Designing a minibinder for gluconokinase

How does a small protein grip a surface that mixes charged groups, exposed backbone and nonpolar side chains? Covering nonpolar groups is favorable, but polar groups stripped of water need new partners. That is the problem posed by this site on gluconokinase from Gammaproteobacteria. All structures and outcomes here are computed predictions, untested by experiment.

Target sequence: MSGQSIILMGVSGSGKSSVGARLAREINAKFIDGDDLHPRANIQKMASGQPLNDDDRAPWLERLNDAAYSLLHKNETGIIVCSALKKRYRDRLREGNDGMVFLYLKGSFEVILQRHQARAGHFMPTGLLQSQFDALEEPDETETDIITVDINGPMDQVVERCAAALRAHPSR

Starting binder, 69 residues: QSEEEEEEDERILKQLLKLKEEDMELFESNGVDVELNSDDFLFAVKRVFRKFARRKGKMRLFREHIEDL

Each design makes replacements in the binder that is the running best, initially this starting sequence.

Does V32Y/D40Y/F43M improve binding, or is it a liability? It is a predicted liability. These replacements, in a loop and the second helix, leave the binder without a reliable placement, just like the start, so contacts cannot explain the decline.

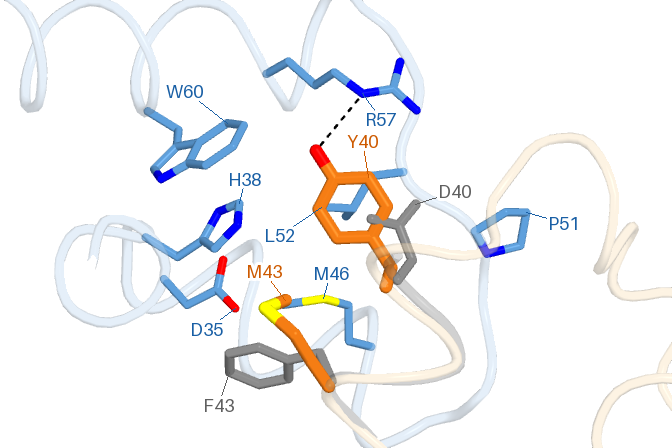
D40Y and F43M near target D35, H38, M46 and L52, with old side chains gray, new ones orange and target residues blue. Throughout, dashed lines are the polar contacts of just the one model drawn; some don't hold up in repeat predictions, and the text doesn't count them.

True or false: D40Y alone binds less tightly than the running best? True, by prediction. Trading this small acid for a bulky ring hurts even by itself, though neither version docks clearly enough to show why.

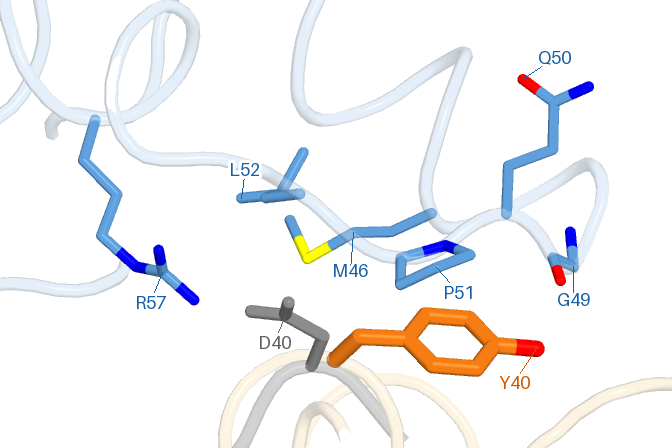
D40Y beside target M46, P51 and L52.

Does K20D compromise recognition of the target? No, predicted recognition is about the same. The charge reversal in the first helix gives an aspartate with no lasting contact, and the start remains the running best.

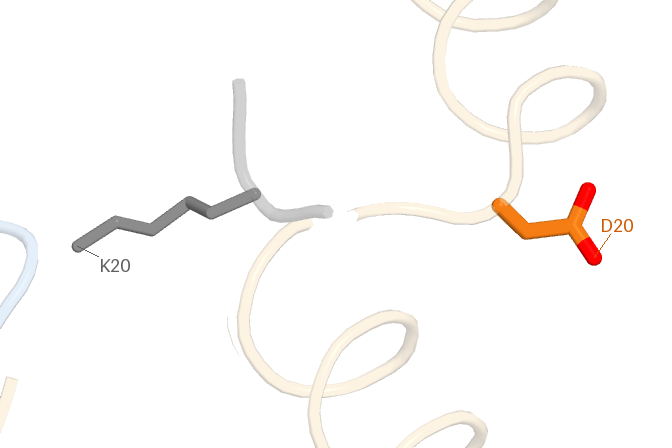
K20D, with the old binder laid onto the new pose and no target residue close enough to draw.

Is D39E/R47Y/H65Y worth pursuing for binding? Yes, it is predicted to bind far better, and becomes the running best. The previously unsettled binder now has a defined position. In its second helix, E39 hydrogen-bonds to target S83 and rests against L85, while binder Y47 covers target I43 and A47. In the third helix, Y65 only grazes target F123. A longer acid and a ring against nonpolar surface both seem suitable, but no replacement can be credited alone.

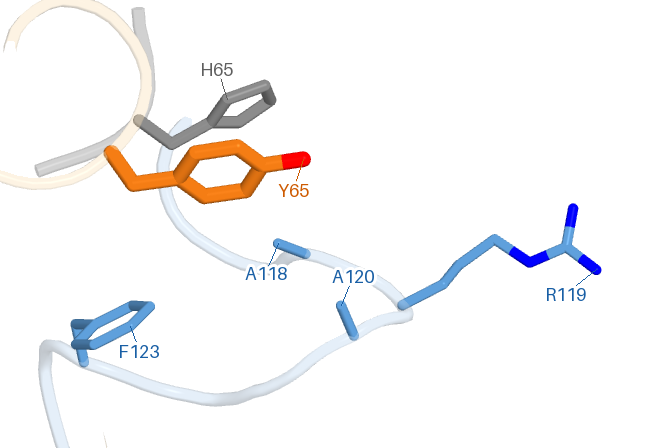
H65Y near target R119, A120 and F123.

What is the verdict on L26S/F27Y/E39L: tighter, looser or the same? Far looser, as modelled, with no dependable docking. Binder L26 and F27 normally lie against the target's S48–G49 stretch. Serine offers less packing surface, and leucine at 39 cannot hydrogen-bond to target S83. Either loss could matter.

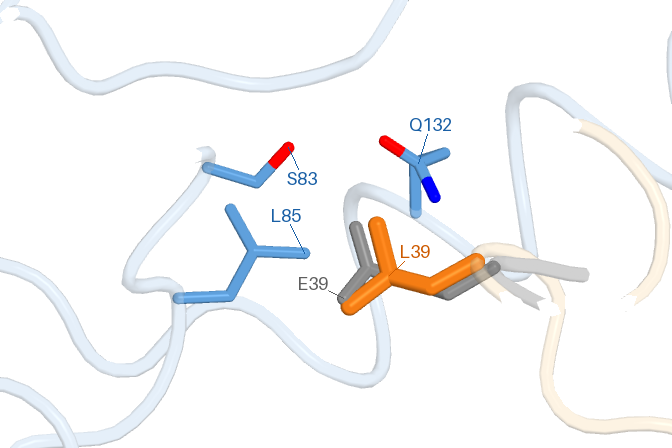
E39L beside target S83, L85 and Q132.

Does V32L/D40Q/L69S help binding, or is it a liability? It is a large predicted liability, and placement becomes uncertain. In the running best, V32 meets target P51, D40 hydrogen-bonds to the backbone of target L52, and L69 nestles against target F123 and M124. Glutamine may be too long for that bond, and serine too small and polar for that patch.

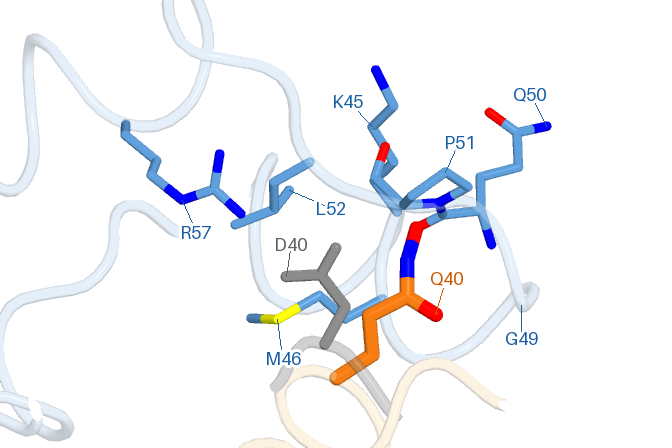
D40Q near target M46, P51, L52 and R57.

True or false: L13M/L26Y/D68A binds less tightly than the running best? True; predicted binding is far weaker, with no settled arrangement. Beforehand, binder L13 touches target F123, and binder L26 touches target S48 and G49. Binder D68 hydrogen-bonds to target G13, S17 and S18, largely through their backbone. Backbone amides suit a carboxylate, making its removal a plausible cause, though the leucine replacements may contribute.

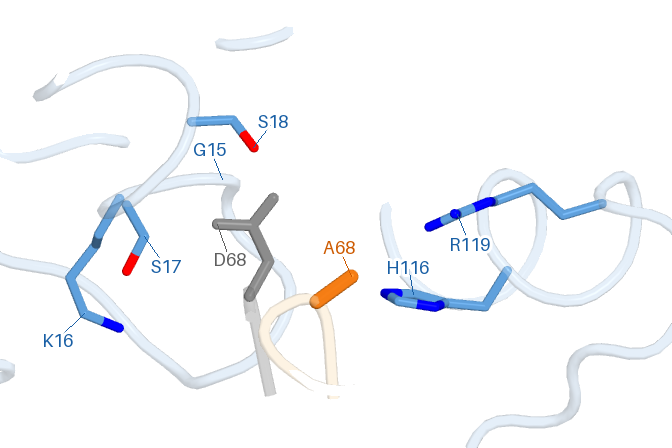
D68A beside target G15, K16, S17 and S18.

Does F27Y/Y47N/I66V compromise recognition? No, computed recognition is essentially unaffected, and the running best stays. Binder Y27 keeps the contact with target G49 and adds a hydrogen bond to the backbone of target M46. The smaller N47 and V66 let go of target I43, A47 and F123, and binder K46 loses its salt bridge to target D35. The gain may offset the losses, or those contacts may be dispensable.

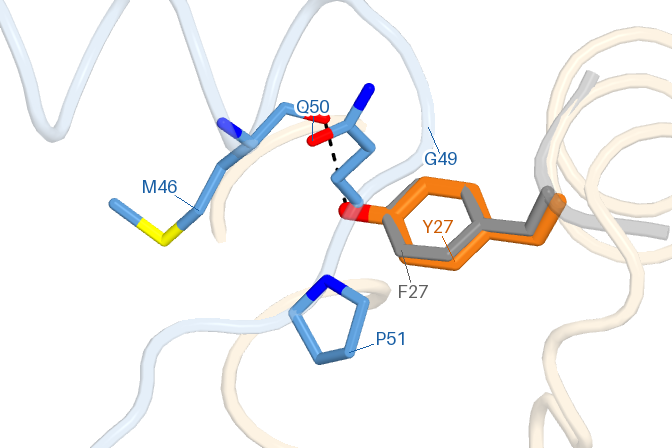
F27Y near target M46, G49 and P51.

Is L17V/E35H/A44L worth pursuing? No, it is expected to bind far worse, and its position is unresolved. In the running best, L17 leans on target H122 and F123, E35 meets target G127 and S131, and A44 brushes target M46 and A47. Valine may fall short and leucine may crowd the interface, but neither effect is separated from the histidine's.

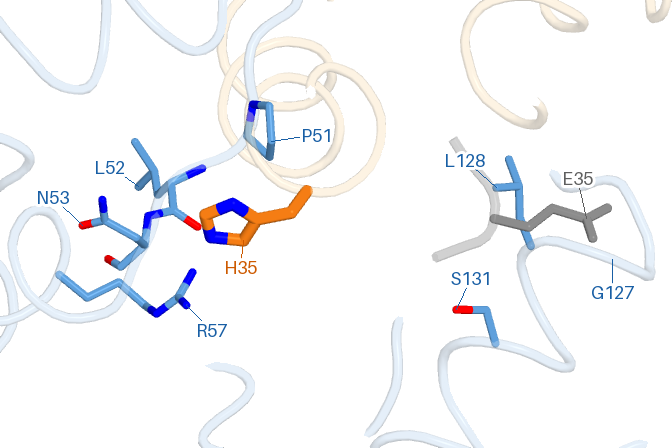
E35H, laid onto the earlier design's pose, near target G127, L128 and S131.

Is binding with V48K tighter, looser or the same? Tighter, by prediction, and the replacement is carried forward. Valine in the second helix makes no persistent contact, whereas lysine lies against target A47 and hydrogen-bonds to its backbone. Its length probably lets the amine reach a carbonyl.

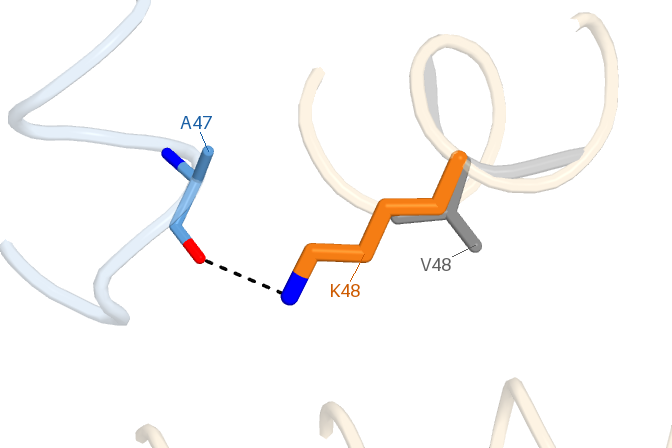
V48K beside target A47.

Does K20M/L36A/A53L improve binding, or is it a liability? It improves predicted binding, and all three replacements join the running best. Binder position 20 exchanges a hydrogen bond to the backbone of target H122 for packing against F123 and P125, a surface that should suit methionine. Binder A36 only skims target S131, and L53 in the binder has no regular partner, though both could help indirectly.

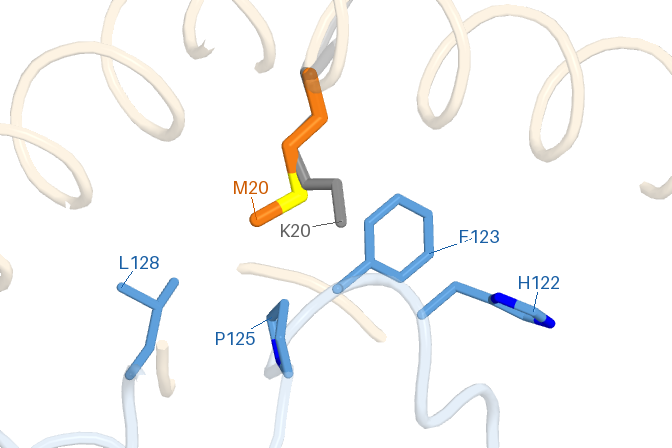
K20M near target H122, F123 and P125.

True or false: L17M/E64Q/Y65Q binds less tightly than the running best? False; modelled binding is roughly equal, and the design is not kept. Binder M17 retains target F123 but loses H122, and binder Q64 loses a hydrogen bond to target R119. Position 65 swaps packing against target R119 and A120 for a bond to the G121 backbone. A new salt bridge from binder D68 to target R119 may compensate.

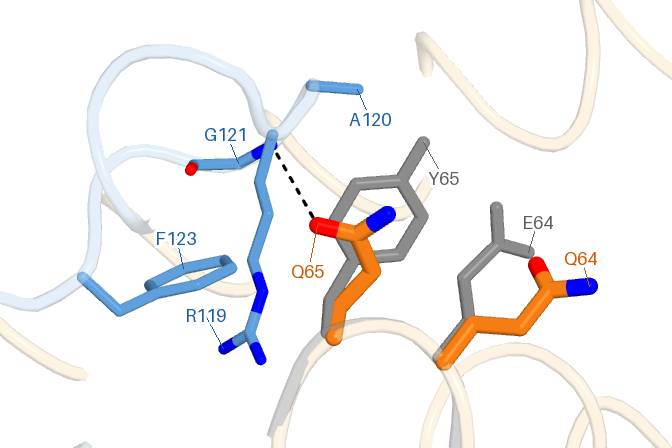
Y65Q and E64Q near target R119, A120 and G121.

Does E64Q alone compromise recognition? No, predicted recognition is unaffected, and the running best stands. The hydrogen bond from this residue's backbone to target R119 gives way to a glancing contact, suggesting that neither the bond nor the charge is essential.

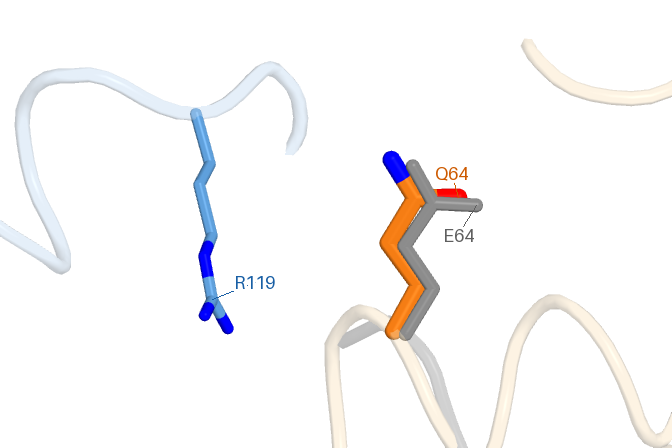
E64Q beside target R119.

Is N30T/V32Y/K48F worth pursuing? No, it is predicted to bind worse. Binder Y32 spreads beyond target P51 to G49 and Q50, but T30 and F48 in the binder forfeit hydrogen bonds to the target backbone from A47 to G49. Binder R50 also loses its salt bridge to target D33. Extra packing apparently fails to repay these polar losses.

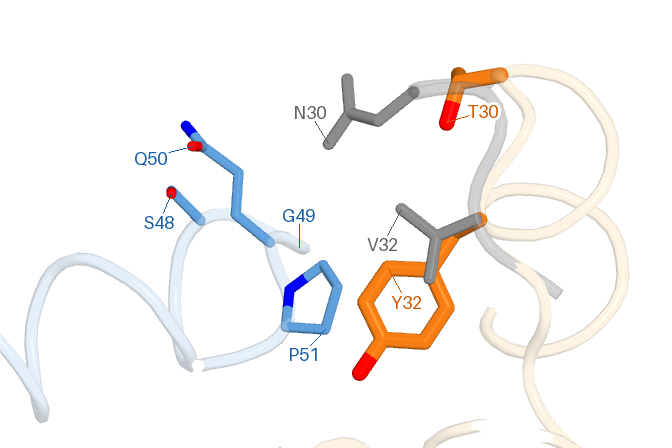
V32Y and N30T near target S48, G49, Q50 and P51.

What is the verdict on L17D/F27N/D40N: tighter, looser or the same? Far looser, as computed. Binder D17 loses target F123, binder N27 scarcely reaches target G49, and binder N40 bonds to the backbone of target Q50 instead of L52. Making two nonpolar contacts polar may be costly, as may neutralizing the acid.

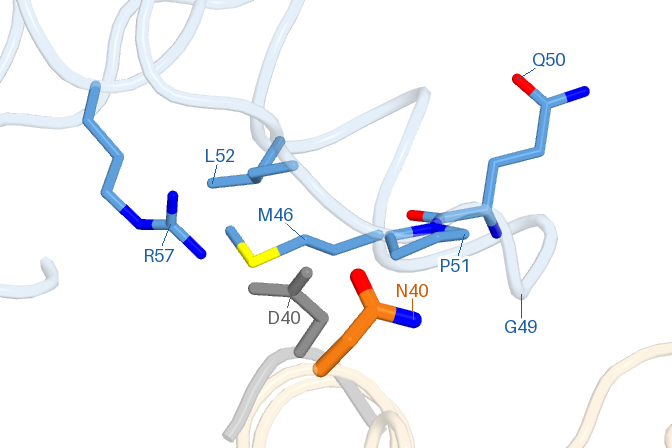
D40N near target M46, Q50, P51 and L52.

Does L16R/D40I/E67L help binding, or is it a liability? It is a large predicted liability. Binder I40 preserves the packing against target M46, P51 and L52 but loses the hydrogen bond, hinting that filling this space is insufficient. Binder R16 also largely releases target F123, and binder L67 loses the bond to target S17, so the blame may be shared.

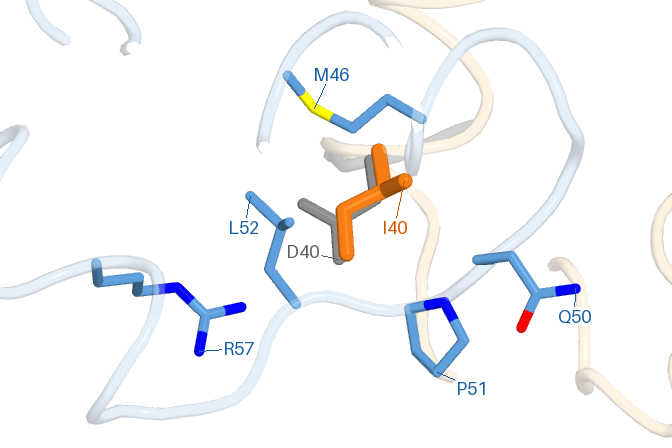
D40I near target M46, P51, L52 and R57.

True or false: M20R/E35Y/E67I binds less tightly than the running best? False; predicted binding is about equal, and the design is not kept. Binder R20 keeps methionine's contacts with target F123 and P125, presumably through its long stem, and bonds to the target backbone at H122 and F123. Binder Y35 trades a bond to target S131 for packing against L128, while binder I67 keeps its backbone bond to target S17.

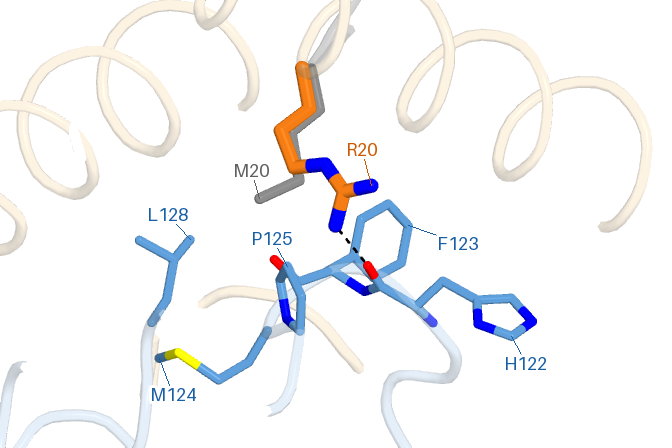
M20R near target H122, F123 and P125.

The best design overall carries K20M/L36A/D39E/R47Y/V48K/A53L/H65Y. It is predicted to bind far better than the start, with a confidently modelled interface.

Final sequence: QSEEEEEEDERILKQLLKLMEEDMELFESNGVDVEANSEDFLFAVKYKFRKFLRRKGKMRLFREYIEDL

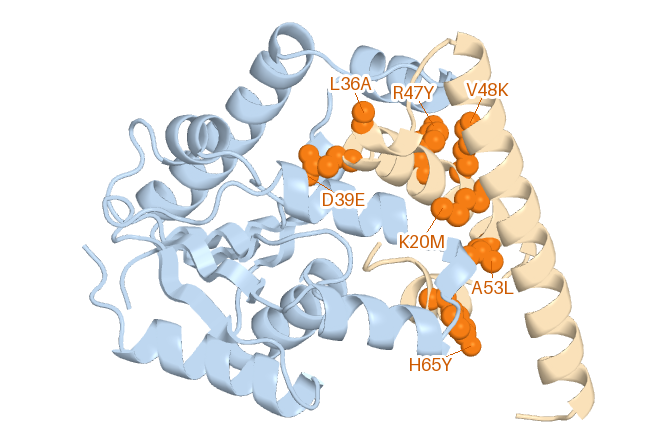
The final complex, with the target pale blue, the binder pale orange and side chains that differ from the start as orange spheres.

What does this target want from a binder? The predictions favor nonpolar side chains around target F123, supplied by binder L13, L16, L17, M20, F49, I66 and L69, with binder F43 and Y47 against target I43. They also favor polar groups that reach the target's backbone: binder N30, D40, K48 and D68. Binder E39 bonds to target S83, while binder K46 and R50 pair with target D35 and D33. Only the benefit of lysine at 48 is isolated, and binder positions 47 and 64 to 67 appear to tolerate some change.

The predictions argue against removing the binder's acids at 39, 40 and 68, placing charges at 16 or 17, or trading hydrogen bonds at 30 and 48 for bulk, although most of these warnings rest on replacements made together.